The target is a bacterial nucleotidyltransferase substrate binding protein of the HI0074 family.

Target sequence: MRGKGVRWRQCFENFNKAYRMLMEAVEQYPALSTLEKEGMIQRFEYTFELAWKTLKDFLEAQGVDVPFPRDVLKTAYQYNLIDNGEIWLEMLESRNILAHTYNEERFYLAVEKIKNEFSPAITQTFRMLKEKYDE

Starting minibinder: SDARRRFDITKLFRILLFRMGDRAEAAGDREAYEQMSRFEDVFFALLQADDASDEERADILNRLYADMSEVLAEHPDEEDARILRALRRLLAQ

Computed backbone of the complex, before any changes:
Amino acid sequence: MRGKGVRWRQCFENFNKAYRMLMEAVEQYPALSTLEKEGMIQRFEYTFELAWKTLKDFLEAQGVDVPFPRDVLKTAYQYNLIDNGEIWLEMLESRNILAHTYNEERFYLAVEKIKNEFSPAITQTFRMLKEKYDE
Amino acid sequence: SDARRRFDITKLFRILLFRMGDRAEAAGDREAYEQMSRFEDVFFALLQADDASDEERADILNRLYADMSEVLAEHPDEEDARILRALRRLLAQ
Repeated sequence: MRGKGVRWRQCFENFNKAYRMLMEAVEQYPALSTLEKEGMIQRFEYTFELAWKTLKDFLEAQGVDVPFPRDVLKTAYQYNLIDNGEIWLEMLESRNILAHTYNEERFYLAVEKIKNEFSPAITQTFRMLKEKYDE
Repeated sequence: SDARRRFDITKLFRILLFRMGDRAEAAGDREAYEQMSRFEDVFFALLQADDASDEERADILNRLYADMSEVLAEHPDEEDARILRALRRLLAQ
């Protein structure tokens, strides 16, 4: 029904909404309760999924068909849509943190990683896609 | 609590979607991955729906559960079955 340029823009609107919710939690850290920290991790997992899906839809609108997330990230790096390919692949490998976080040390490390490494990487790509969205 | 219940429902759906996607990617199965992605789109749209009633949310989640269960039954897996049982219990509350 809709063209591919419309599809990635709609996905970006969802990514934007998720991104803002994630950054709200990141900005309040460390003043978050335990449940709120779990919520921050869940917001990260959701935001990451929307980020790479927006990248996929953007590439598809450019005529580049890549169905799987690792290929999307590699291609997005080649197109300068992401700066730090290593961090993005790390996010992908970490994409289900809550299913595998069973102790306080791992929980704390995950929250720290999201705040200090993952959210800045997502922010860079958000800004790049926002520029494209506004064109 | 209701907040914990909603969080746990979200977590369990995400785990199932991740497992479906991971298996499809490992197999190079584009059709299976796109099917998982369609479930994921419904799930994420619900998470962002500010104006849906509790009844509407429950209805959509139950339909999503049923559709995913049917697909997962094509290749039975013990861990998927455990997750589906836990999810059914939470949705029934």

All structures and binding effects here are computed rather than measured, and would need confirming in the lab.

How would you describe the impact of the binder mutations E40K+F44Q?

Result: Negative for predicted binding. In the binder's second helix, K40 turns a repulsion with target E49 into a salt bridge, but gives up the bridge to target K53 and sits near the positive target R95. Q44 keeps target Y46 but loses the phenylalanine's contact with E49 and L50. Binder D22 also loses its bridge to target R95. The starting design remains the incumbent, the best so far and the base for the next variant.

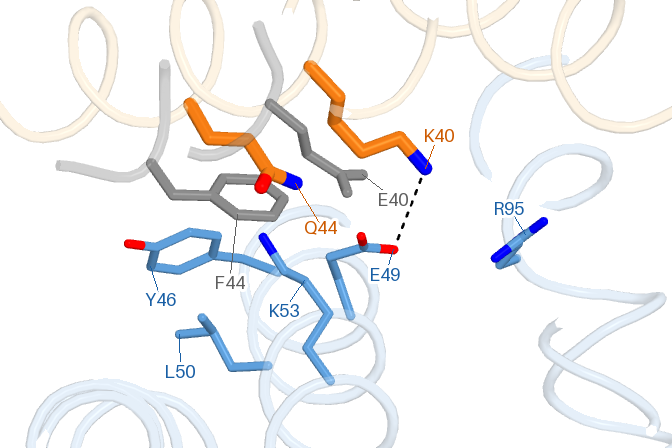
F44Q and E40K, with old side chains gray, new ones orange, and target Y46, E49, L50, K53 and R95 blue. Dashes in these pictures mark polar contacts in a single prediction; the description keeps to bonds found in a majority of the models.

Does Y33W+F44V tend to improve or spoil binding?

Result: It tends to spoil it in the prediction. Binder W33, in the second helix, keeps the tyrosine's contacts with target W52, F68 and P69 and adds a hydrogen bond to the P67 backbone. But the small V44 reaches only target Y46, and the bridge from binder D22 to target R95 breaks again. Those losses may outweigh the new bond.

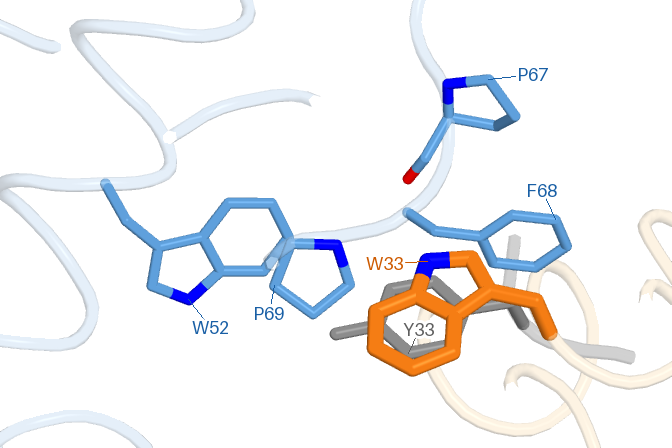
Y33W beside target W52, P67, F68 and P69.

Suppose you are deciding whether to order F18I+E25P+D41Q. Does it bind better or worse than the incumbent?

Result: Far worse, as computed, with no reliable placement on the target. In the incumbent's first helix, F18 rests against target R95 and N96, while E25 touches target F68 and P69 and grips R70 by salt bridge and backbone hydrogen bond. Binder D41 pairs with target K53. Removing those charges and putting proline in a helix could both hurt.

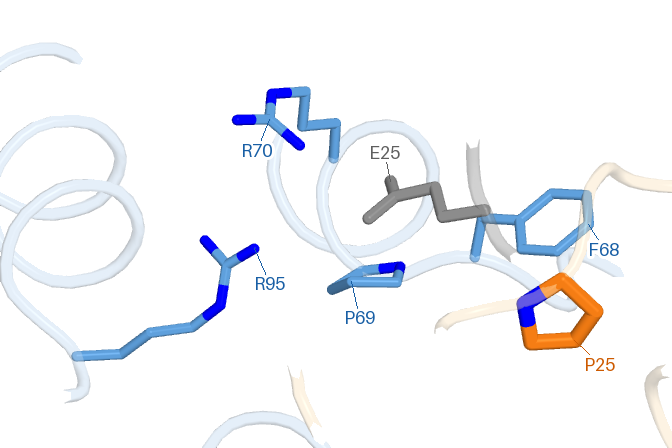
E25P, laid onto the earlier design's pose, with target F68, P69, R70 and R95.

What is the impact of T10L+K11W on binding?

Result: Negative, the prediction says. In the binder's first helix, T10 sits against target Q42 and K11 against target L98. Their bulkier replacements only graze the target, and the bridge from binder D22 to target R95 disappears. Extra hydrophobic surface probably offers little unless it fits snugly.

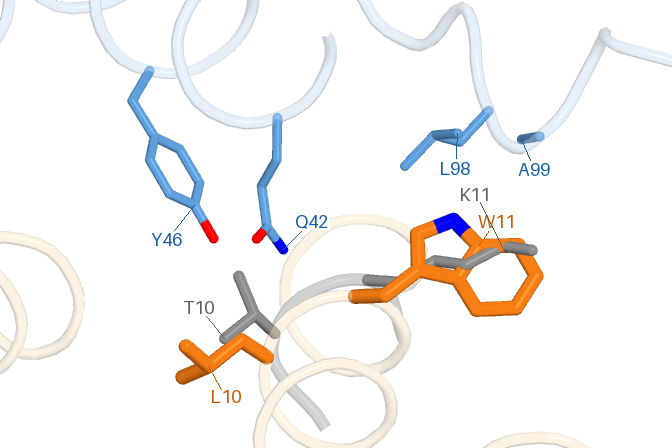
K11W and T10L near target Q42, Y46, L98 and A99.

Would F7H+E40W improve binding or spoil it?

Result: It is expected to spoil it. Binder H7 touches target E38 and hydrogen bonds to Q42, but loses the phenylalanine's hydrophobic contact with L98. Binder W40 leans on target E49 and cannot form a salt bridge with K53. New contacts from binder R14 to target E45 and binder R30 to target F68 apparently fail to compensate.

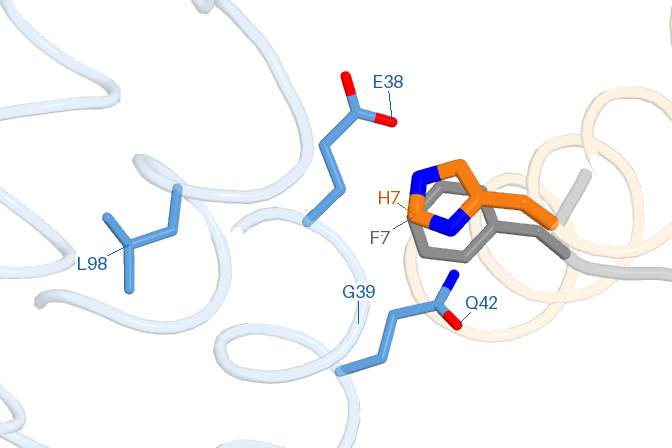
F7H with target E38, G39, Q42 and L98.

Does K11F+E40D bind better or worse than the incumbent?

Result: Far worse; predicted binding drops sharply. No dependable bound structure emerges, so the cause is uncertain. Binder K11 originally touches target L98, and a rigid ring may fit poorly there. Aspartate keeps the charge of binder E40, but may be too short to pair well with target K53.

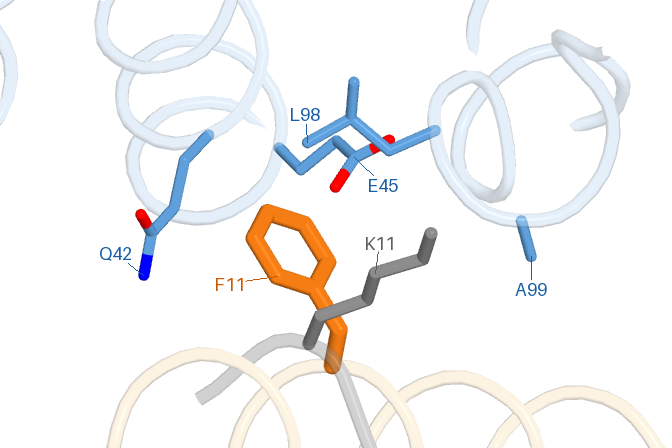
K11F with target Q42, E45, L98 and A99.

How would you sum up the effect of F44N+Q48S?

Result: Negligible, as modelled, so the incumbent stays. Binder S48 merely brushes target Y46, giving up the glutamine's hydrogen bonds to Y46 and the N14 backbone. Binder N44 keeps contact with target Y46 and hydrogen bonds to E49, while binder R14 and E40 settle against those same residues. The gains and losses seem to cancel.

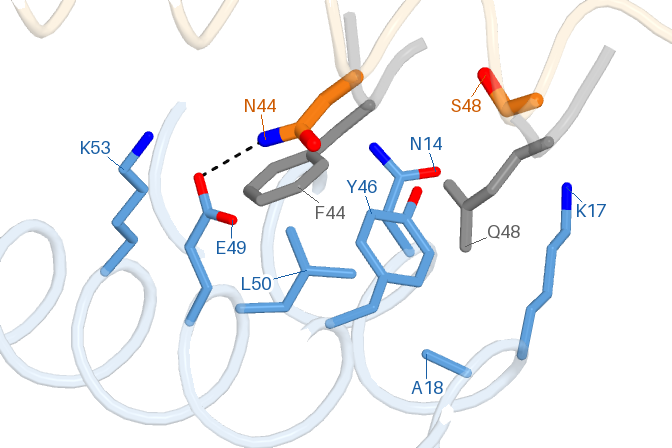
F44N and Q48S among target N14, K17, Y46, E49 and L50.

Is R30Y+D41P likely to help or harm binding?

Result: It is predicted to harm it badly, and the binder's position becomes uncertain. The mutations remove the charges that link binder R30 to target D65 and binder D41 to target K53. Proline may also distort the second helix, though these effects cannot be separated.

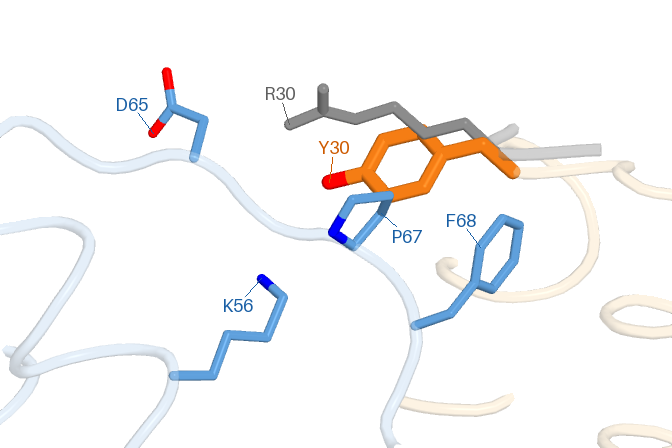
R30Y near target K56, D65, P67 and F68.

If you ordered F18N+F44V+Q48F, should you expect better or worse binding?

Result: Better; computed binding improves, and this variant becomes the incumbent. Binder F48 trades hydrogen bonds for a broad contact with target N14, K17, A18 and L50, while V44 only skims L50. Binder N18 stays against target R95 and N96, now hydrogen bonding to the R95 backbone and to N96. Binder S37 also gains a hydrogen bond to target K53. A ring on a partly hydrophobic patch and an amide among polar neighbours both make sense, but no mutation earns the credit alone.

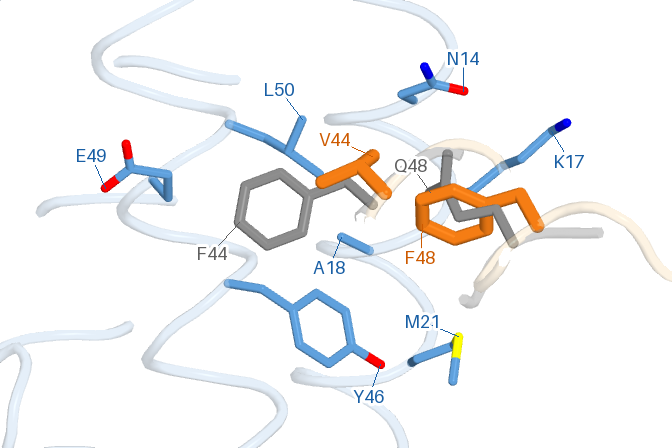
Q48F and F44V with target N14, K17, A18, M21, Y46 and L50.

What effect does F7L+R30M+E40N have on binding?

Result: A strongly negative one in the prediction. Binder L7 keeps target Q42 but exchanges E38 and L98 for L35. Binder M30 still touches target P67, and N40 hydrogen bonds to target E49, yet the salt bridges these positions made to D65 and K53 are gone. Binder D8 also ends up near the like-charged target E38. Together these changes may outweigh a new bridge from binder R14 to target E49.

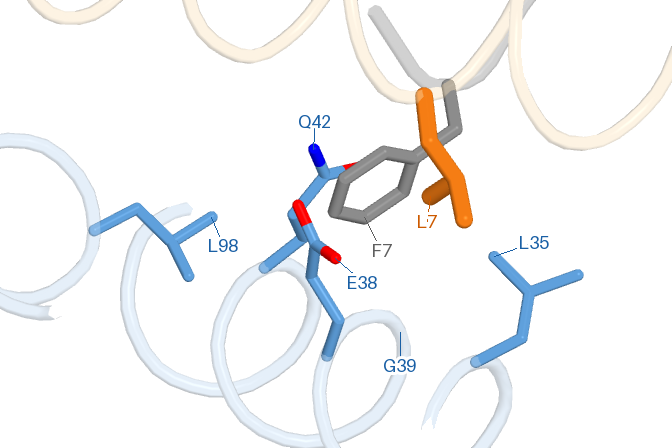
F7L beside target L35, E38, G39, Q42 and L98.

Does K11W+E25W+Y33M tend to strengthen or weaken binding?

Result: It weakens modelled binding greatly. Binder W25 finds target P69, L92 and R95, but abandons the glutamate's hold on R70. Binder M33 retains target F68 without W52 or P69, while W11 still meets target L98. Binder S37 and E40 also let go of target K53. Nonpolar contact seems a poor substitute for these polar links.

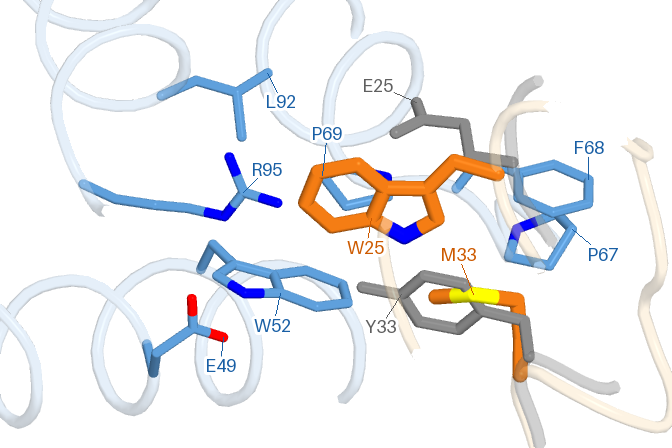
E25W and Y33M with target W52, F68, P69, L92 and R95.

Is F7M+T10N a better or worse binder than the incumbent?

Result: Better, by prediction, and both mutations carry forward. Binder M7 keeps the backbone hydrogen bond to target Q42 and lies against L35 and G39 in place of E38 and L98. Binder N10 has only a faint contact with target Q42. Flexible methionine may follow this target helix more closely than a ring, though the contacts do not clearly explain the gain.

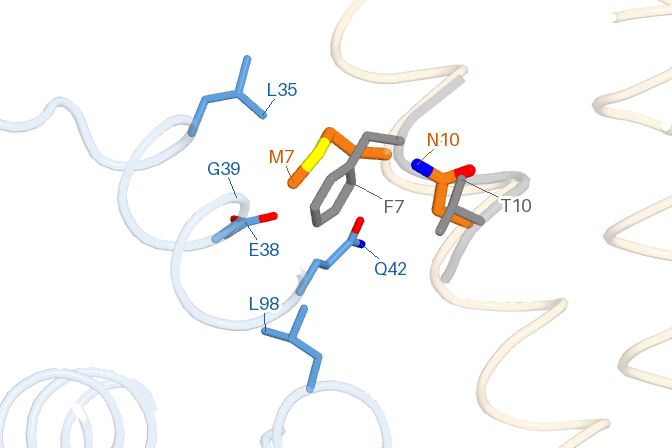
F7M and T10N beside target L35, E38, G39, Q42 and L98.

How would you describe the impact of R4I+D41H?

Result: Very negative, as computed. Binder I4 touches target L35 but forfeits the arginine's salt bridge to E38. Binder H41 finds no lasting partner, and target K53 loses its links to both binder D41 and S37. This suggests that charge pairing matters at one or both sites.

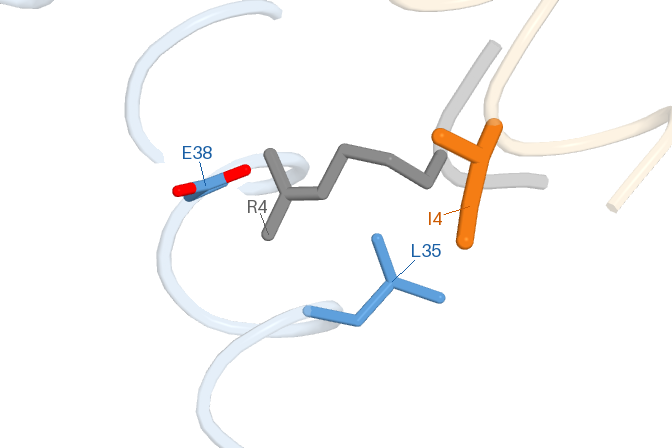
R4I next to target L35 and E38.

Should we expect R14L+E40F to improve or spoil binding?

Result: Seemingly neither, in the prediction, so it is not kept. Binder position 14 makes only light contact before and after. Binder F40 loses the bridge to target K53, but removes the repulsion with E49 and spreads across E49, L50 and K53, plausibly an even trade. Elsewhere, binder N10 gains a hydrogen bond to target Q42, while binder F48 slips off target L50.

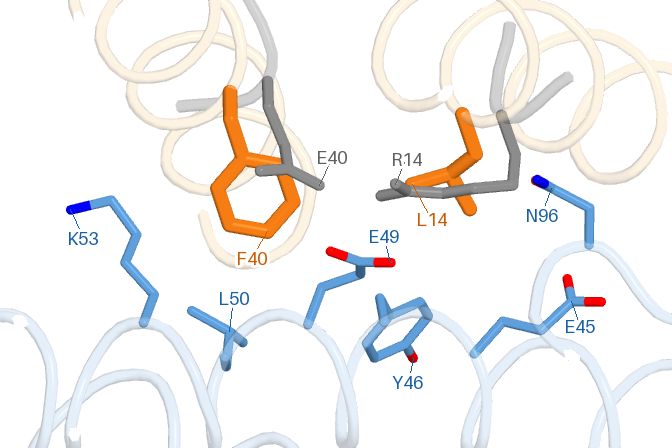
E40F and R14L among target E45, E49, L50, K53 and N96.

Would D29Y+R30M bind better or worse than the incumbent?

Result: Far worse is the prediction, with no trustworthy bound arrangement. Binder D29 lies in a loop and scarcely meets target F68, while binder R30 bridges to target D65. Losing that bridge may contribute, or tyrosine may disturb the loop between the helices. The contacts alone do not account for so large a drop.

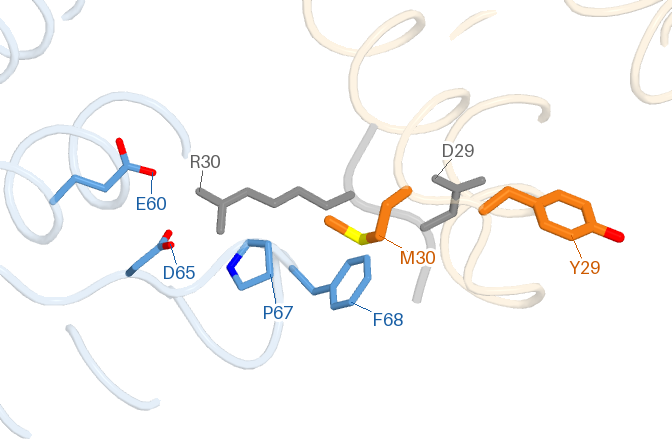
R30M and D29Y near target E60, D65, P67 and F68.

What does R30Q+L47Y do to binding?

Result: Very little, as modelled, and the incumbent stands. Binder Q30 keeps target P67 but loses the D65 bridge. Further along the second helix, Y47 reaches target M21 as well as Y46, and binder N10 and V44 also engage Y46. The D65 bridge therefore looks dispensable, at least when other contacts grow.

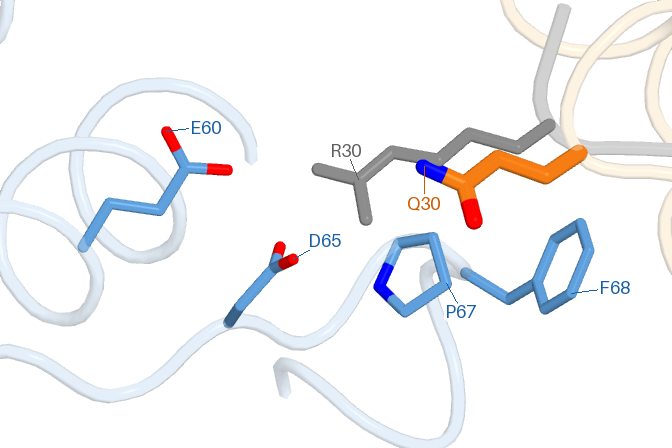
R30Q with target E60, D65, P67 and F68.

Does M7F+R14L+I15E tend to improve or spoil binding?

Result: It is predicted to do neither, and is set aside. Binder F7 returns to target E38 and L98, L14 rests on target Y46, and E15 touches target A99 as isoleucine did. Binder N10 and N18 add hydrogen bonds to target Y46 and R95, respectively. Methionine at position 7 is apparently not essential in this company.

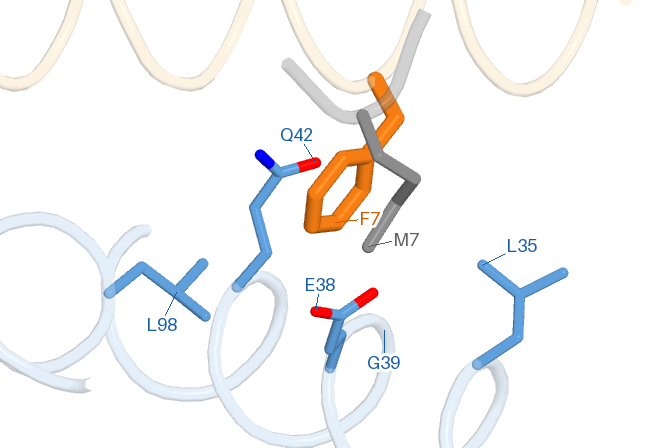
M7F beside target L35, E38, G39, Q42 and L98.

Say you are considering Y33Q+L47V. Does it bind better or worse than the incumbent?

Result: Better; predicted binding improves, making this the new incumbent. Binder Q33 keeps target W52 and F68 but loses P69, and V47 adds target M21 to Y46. Binder K11 leaves target L98 for Y102 and a hydrogen bond to the T101 backbone, while binder N10 bonds to target Q42. The gain may come from the wider hydrophobic contact or these distant adjustments.

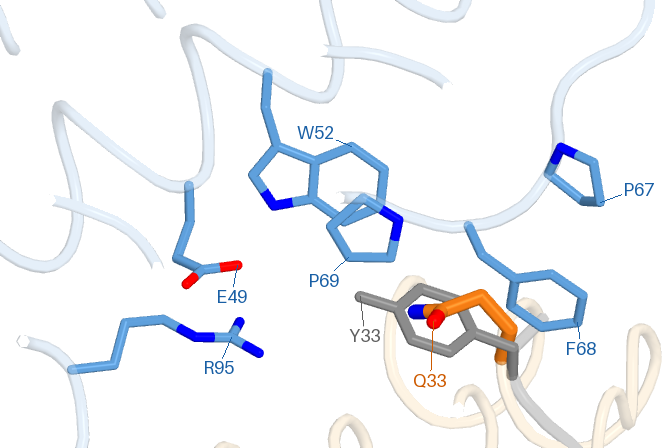
Y33Q with target W52, P67, F68 and P69.

That variant is the best overall. It carries F7M+T10N+F18N+Y33Q+F44V+L47V+Q48F, has a confidently modelled interface, and is predicted to bind far better than the start.

Final sequence: SDARRRMDINKLFRILLNRMGDRAEAAGDREAQEQMSRFEDVFVALVFADDASDEERADILNRLYADMSEVLAEHPDEEDARILRALRRLLAQ

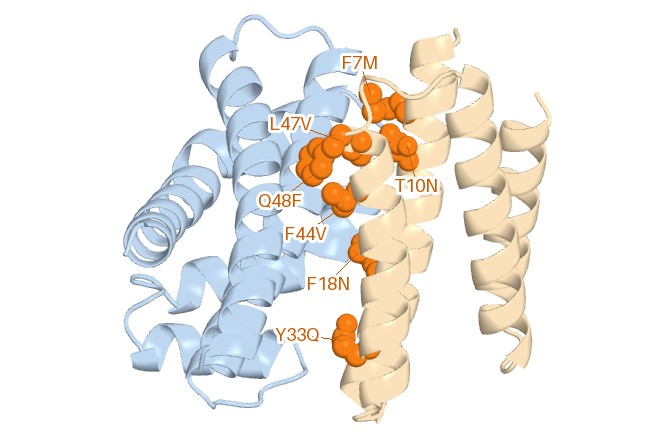
The final complex, with the target pale blue, the binder pale orange, and side chains that differ from the start as orange spheres.

So what does this target want? The predictions favor a pair of helices with well-placed charges: binder R4 facing target E38, D22 facing R95, E25 facing R70, and D41 facing K53. Every variant that replaces binder R4, E25 or D41 fares far worse, although always alongside other mutations. The charges at binder positions 30 and 40 look more negotiable when other contacts compensate.

They also favor hydrophobic side chains over the target patch around A18, M21, Y46 and L50, with valines at binder positions 44 and 47 beside phenylalanine at 48. Binder position 7 suits methionine or phenylalanine against target Q42. Amides suit binder positions 10, 18 and 33, facing target Q42, the R95 backbone, and the W52 and F68 rings, respectively.

The things to avoid, by these predictions, are proline within the binding helices, aromatic bulk in place of binder K11, and combinations that strip away the polar links to target R70 and K53.